The target is the anti-sigma F factor antagonist from Thermoanaerobacteraceae.

Target sequence: MGAKFSKKDSTLVVKIEGELDHHEAERVKRAIDEEYEKKSCKNMIFELKNLTFMDSSGIGVIIGRYKKVKNNGGKVAIVNANQHLKKVIEVSGLLRIIKCYNSLEEAIKDM

Starting minibinder sequence: NNKDKDDEDDEDYKMFSKVFKKLQKIKKRILKRAKKRAGGGEESEERYKRIQEILQKIIAKIMTKLLEKFLKAQ

All structures and binding effects here are predictions from modelled interfaces, not measurements.

## Position 71

Does L71->M in the binder sacrifice binding strength? No, predicted strength is preserved. On the second helix, methionine rests against the target's Y66 just as leucine does, although the binder's F20 loses touch with target V88. The starting design remains the current lead.

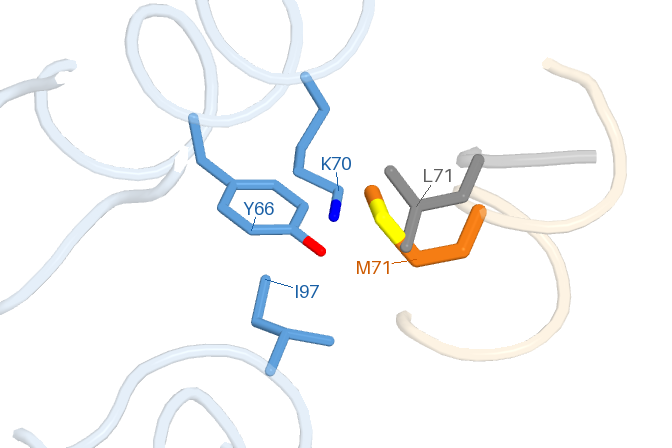
L71->M beside target Y66, K70 and I97, with the old side chain gray, the new one orange and target residues blue. The close-ups each come from a single predicted structure, whose polar contacts are dashed; the discussion ignores those that don't recur across predictions.

## Position 63

What's the likely effect of M63->Y? Likely a loss in binding. This second-helix methionine lies against the target's S92, and the mutant cannot be placed reliably on the target. A rigid ring may not fit where a flexible chain does.

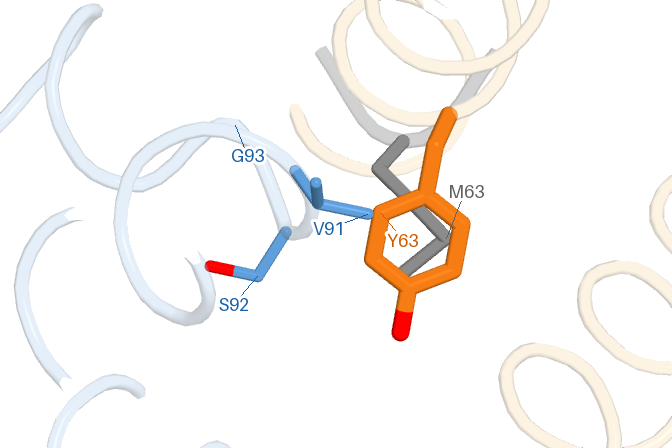
M63->Y beside target V91, S92 and G93.

## Positions 10 and 70

Where does D10->E with F70->P belong: stronger binder, weaker binder, or no change? Weaker binder, by prediction, with no dependable bound structure. In the current lead, D10 on the first helix forms a salt bridge with target K29, while F70 on the second covers target I63 and K67. Proline removes that ring and tends to disrupt helices, making it the likelier culprit, though neither replacement is tested alone.

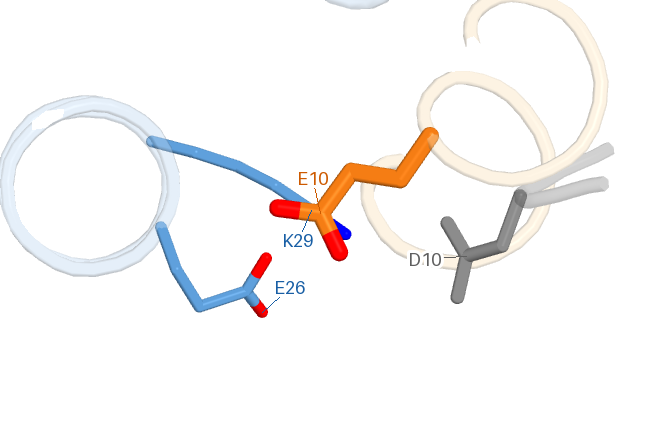
D10->E near target E26 and K29, with the mutant laid onto the earlier design's pose.

## Positions 9 and 17

Does the mutant with D9->W and S17->T enhance binding? No, predicted binding is essentially unaltered. Tryptophan gives up the salt bridge to target K67, and threonine still touches target S56 but loses serine's hydrogen bonds to it. These polar links on the first helix seem dispensable here, but neither replacement is kept.

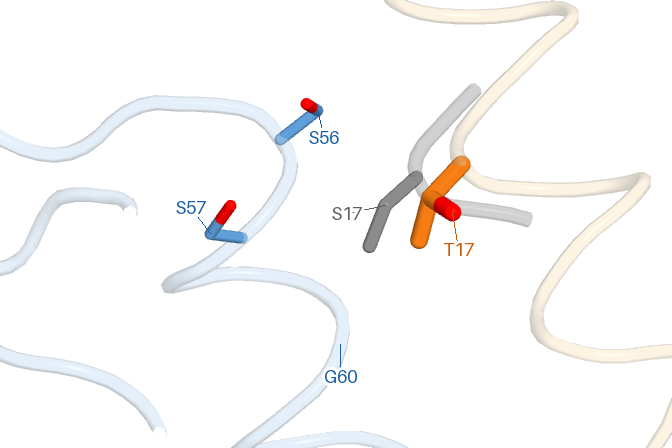
S17->T beside target S56, S57 and G60.

## Positions 21, 63 and 70

What happens when the binder carries K21->H, M63->P and F70->K? Binding is expected to stay level, but the binder sits differently. Residue 21 moves from grazing target S56 to touching S92 and hydrogen bonding to the V91 backbone. P63 has no stable partner, and residue 70 trades target I63 and K67 for E90. This says little about what the original arrangement tolerates, and the current lead stands.

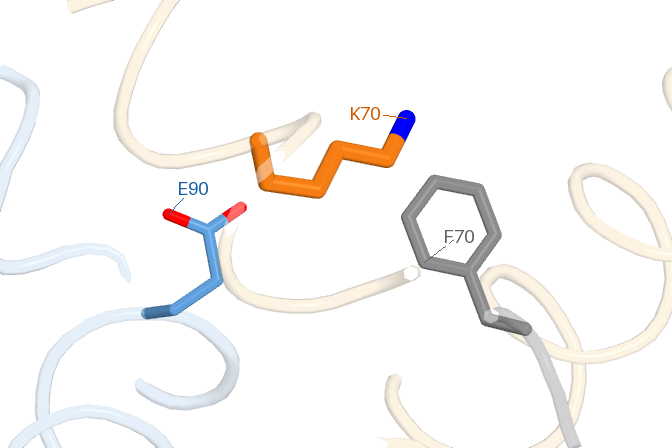
F70->K beside target E90, with the old binder laid onto the new pose.

## Positions 9 and 64

Is the mutant with D9->E and T64->E better, worse, or equivalent? Equivalent, as modelled. Residue 9 shifts its salt bridge from target K67 to K68, and E64 adds one to target R96, which threonine only touches. The extra charge pair brings no evident net gain, so neither replacement is carried forward.

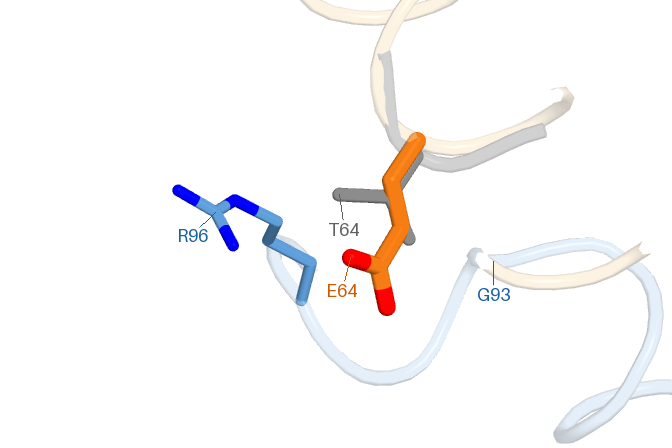
T64->E beside target G93 and R96.

## Position 13

Does Y13->A sacrifice binding strength? No, predicted strength improves greatly. Tyrosine on the first helix presses against target K29 and G60, whereas alanine only brushes G60, I63 and G64. The binder's D9 also gains a hydrogen bond to target N71.

Why would less contact help? The two glycines leave a stretch of target helix without side chains, where another helix can approach closely. Tyrosine plausibly acts as a wedge there, and alanine lets the surfaces settle together. This mutant becomes the current lead.

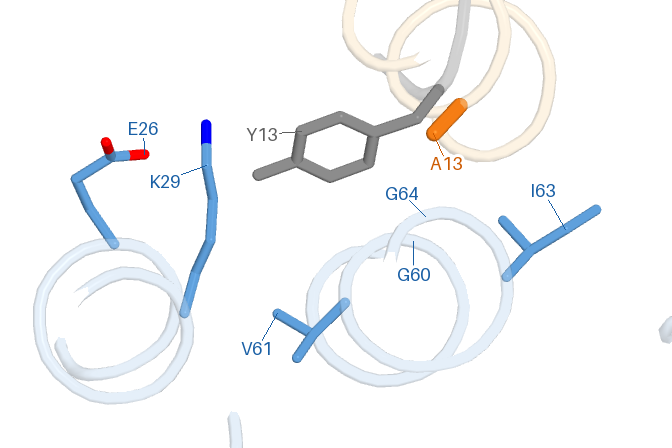
Y13->A among target K29, G60, I63 and G64.

## Positions 17 and 21

What's the likely effect of S17->H with K21->Q? A large predicted loss in binding, and no convincing placement on the target. In the current lead, S17 sits against target S56, while K21 hardly reaches it. Histidine may be too large for that close approach, although the two replacements cannot be separated here.

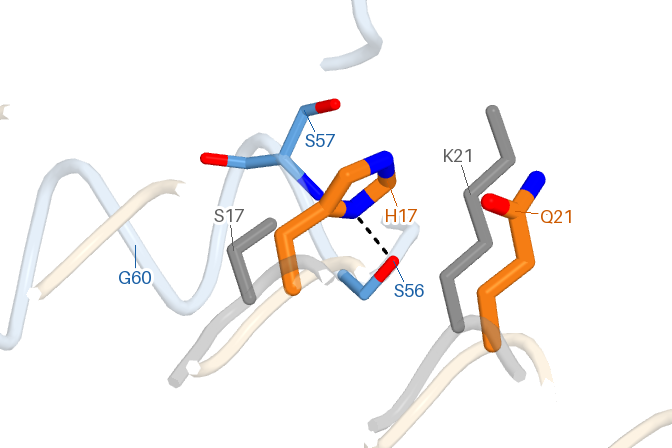
S17->H and K21->Q near target S56, S57 and G60.

## Position 60

Does A60->R give a stronger binder, a weaker binder, or no change? A stronger binder, by prediction. Alanine on the second helix touches only target V91, while arginine reaches E90 as well, and the binder's L67 picks up target L94. A long side chain with a positive tip probably suits this spot, where a hydrophobic residue adjoins an acidic one. R60 joins A13 in the current lead.

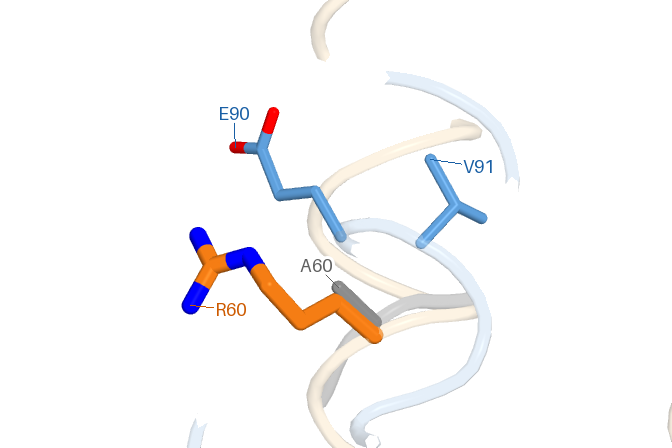
A60->R beside target E90 and V91.

## Positions 24, 59 and 63

Do Q24->K, I59->V and M63->Q together enhance binding? No, they sharply reduce predicted binding, leaving no trustworthy complex. In the current lead, the binder's Q24 skims target V91, its I59 rests on that valine, and its M63 meets target S92. Shortening one hydrophobic side chain and making another polar may weaken the cover over this patch.

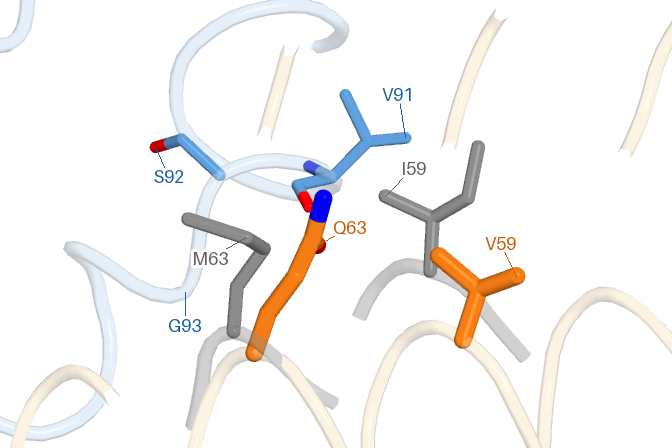
M63->Q and I59->V near target V91, S92 and G93.

## Positions 16, 20 and 64

What happens when the binder carries F16->V, F20->K and T64->H? Binding is expected to deteriorate badly, and no reliable arrangement emerges. Beforehand, F16 touches target I59 and I63, F20 nestles among target S56, I59, V88, V91 and S92, and T64 meets target R96. Burying lysine's charge in that largely hydrophobic pocket looks costly, though all three replacements may contribute.

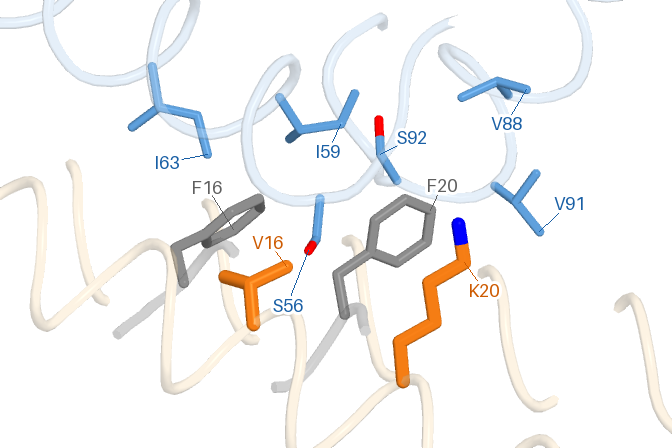
F20->K and F16->V among target S56, I59, I63, V88, V91 and S92.

## Alanine at position 20

Is the binder with F20->A alone better, worse, or equivalent? Far worse, as computed, and its position on the target becomes uncertain. A methyl group presumably cannot span the pocket from target S56 and I59 across to V88, V91 and S92. This single replacement shows how much the prediction depends on that first-helix phenylalanine.

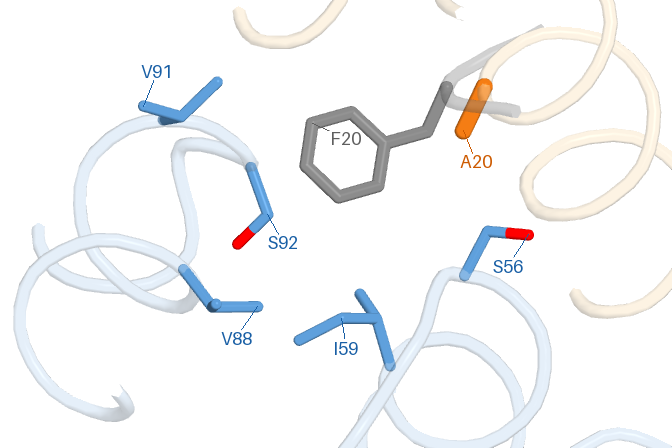
F20->A among target S56, I59, V88, V91 and S92.

## Positions 9 and 20

Does D9->E with F20->I sacrifice binding strength? Yes, a great deal of predicted strength is lost. Isoleucine keeps target S56 and I59 but misses V88, V91 and S92, and the binder's Q56 also leaves V91. E9 still contacts target K67 and N71, without the salt bridge. Hydrophobicity alone seems insufficient at position 20, where the ring's reach probably matters too.

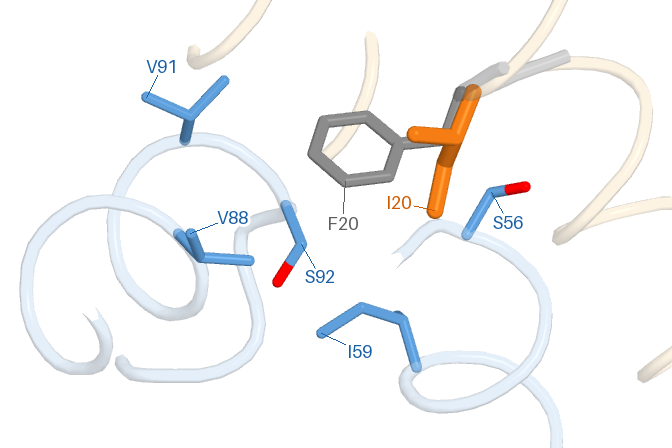
F20->I among target S56, I59, V88, V91 and S92.

## Tyrosine at position 20

What's the likely effect of F20->Y? Likely a loss in binding, smaller than that predicted for alanine. Tyrosine retains the pocket contacts except target V88, and a new salt bridge from binder R60 to target E90 does not make up the difference. The ring appears to fit, but its hydroxyl may be unwelcome among hydrophobic neighbours. F20 stays.

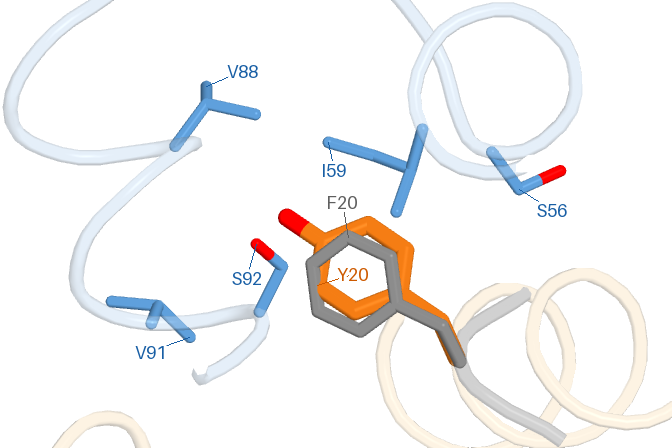
F20->Y among target S56, I59, V88, V91 and S92.

## Positions 5, 60 and 63

Where do K5->T, R60->H and M63->Y together belong: stronger, weaker, or no change? Much weaker, by prediction, with no credible bound structure. K5 has no regular target partner, but R60 lies on target E90 and V91, and M63 on S92. Tyrosine at 63 is already unfavorable alone in the starting design, and losing arginine's reach may add to the damage.

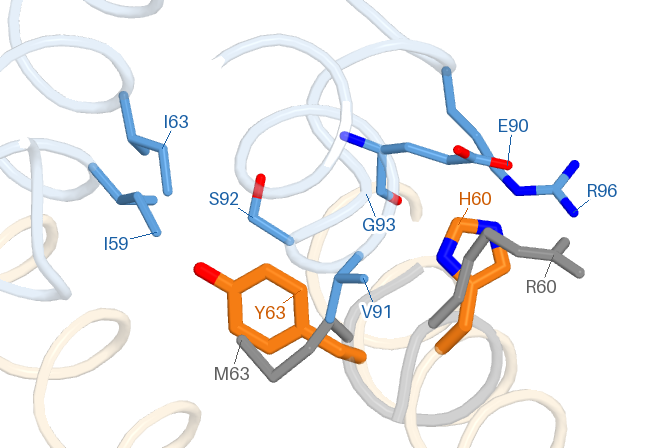
M63->Y and R60->H near target E90, V91, S92 and G93.

## Positions 10 and 21

Does the mutant with D10->E and K21->G enhance binding? Yes, it enhances predicted binding. E10 keeps aspartate's salt bridges to target K29 and R65 while, in this model, avoiding the like charge of target D33. Glycine, like lysine, only grazes target S56. The binder's S17 gains a hydrogen bond to the S56 backbone, though some contacts go, including the salt bridge from binder D6 to target K68.

The longer acid may place its charge more comfortably, but glycine could matter too. Both enter the current lead.

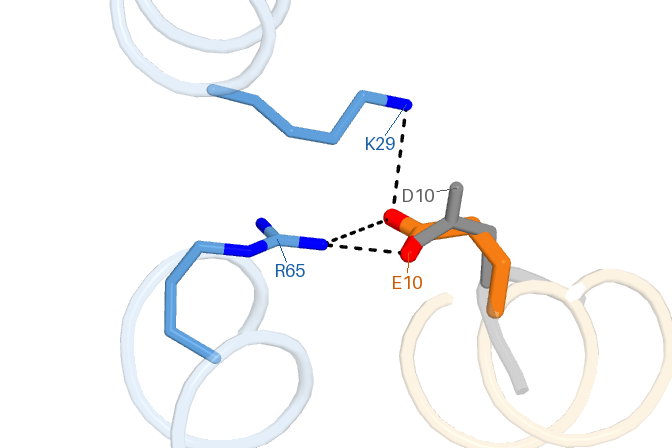
D10->E beside target K29 and R65.

## Positions 9 and 13

What happens when the binder carries D9->G and A13->G? Binding is expected to deteriorate. G9 loses the salt bridge to target K67 and the hydrogen bond to N71, while G13 skims target G60, I63 and G64 much as alanine does. The missing polar links may be responsible, and two more glycines could also loosen the first helix.

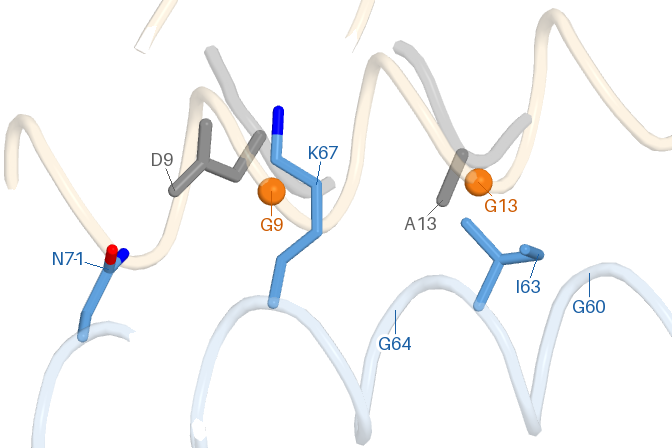
D9->G and A13->G near target G60, I63, G64, K67 and N71.

## Position 17

Is the binder with S17->D better, worse, or equivalent? Worse, as modelled. Serine hydrogen bonds to target S56, whereas aspartate touches and hydrogen bonds to both S56 and S57, so the local contacts do not explain the loss. Stripping water from a charged group may cost more than those bonds return. The binder's E10 also comes close to target D33. S17 stays.

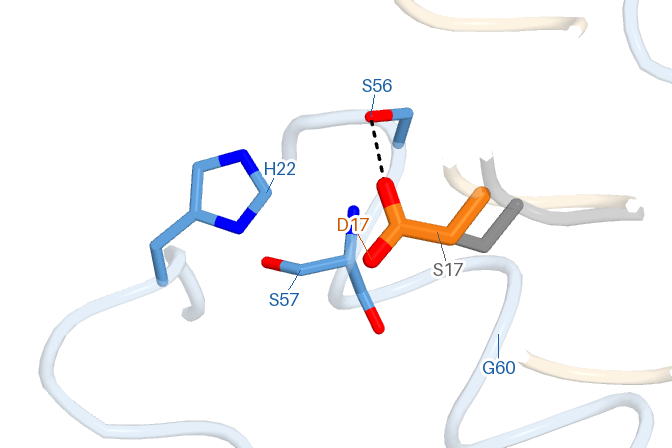
S17->D beside target H22, S56, S57 and G60.

## Positions 13, 16 and 64

Do A13->V, F16->L and T64->E together sacrifice binding strength? No, predicted strength improves. Valine settles on target G60, which alanine only brushes. Leucine just reaches target I63, where phenylalanine lies against both I59 and I63. E64 keeps threonine's contact with target R96, adds a salt bridge to it and touches G93. The gain comes even though binder D9 loses its bond to target N71 and binder E10 sits near target D33.

Valine may fill spare room without tyrosine's crowding, but no single replacement can take the credit, and T64->E brings no gain in its earlier pairing with D9->E. All three are kept.

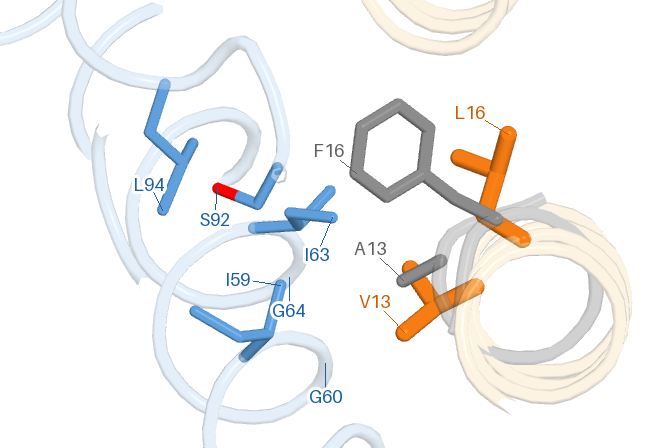
F16->L and A13->V among target I59, G60, I63, G64, S92 and L94.

## What the target wants

The best design carries D10->E, Y13->V (by way of alanine), F16->L, K21->G, A60->R and T64->E, and is predicted to bind far better than the start.

Final sequence: NNKDKDDEDEEDVKMLSKVFGKLQKIKKRILKRAKKRAGGGEESEERYKRIQEILQKIIRKIMEKLLEKFLKAQ

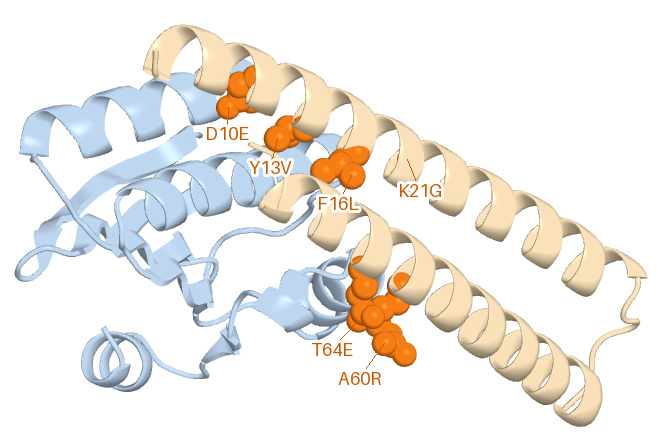
The whole final complex, with the target pale blue, the binder pale orange and side chains that differ from the start as orange spheres.

On the binder's first helix, the predictions favor phenylalanine at 20, filling the pocket lined by target I59, V88 and V91. They favor alanine or valine at 13, opposite target G60, and a small, neutral side chain such as serine at 17, beside target S56. Acids at 6, 9 and 10 pair with target K68, K67 and R65, respectively.

On the second helix, the favored design keeps hydrophobic I59 and M63 over target V91 and S92, with L67, F70 and L71 covering the patch around target I63, Y66, L94 and I97. Arginine at 60 reaches target E90 and V91, and glutamate at 64 pairs with target R96.

The predictions argue against tyrosine at 13 or 63, aspartate at 17, and shrinking F20 or making it polar. Less directly, they discourage histidine at 17 and glycines at both 9 and 13. Extra contacts alone are a poor guide, since the largest predicted gain comes from trimming a side chain that faces the target's glycines.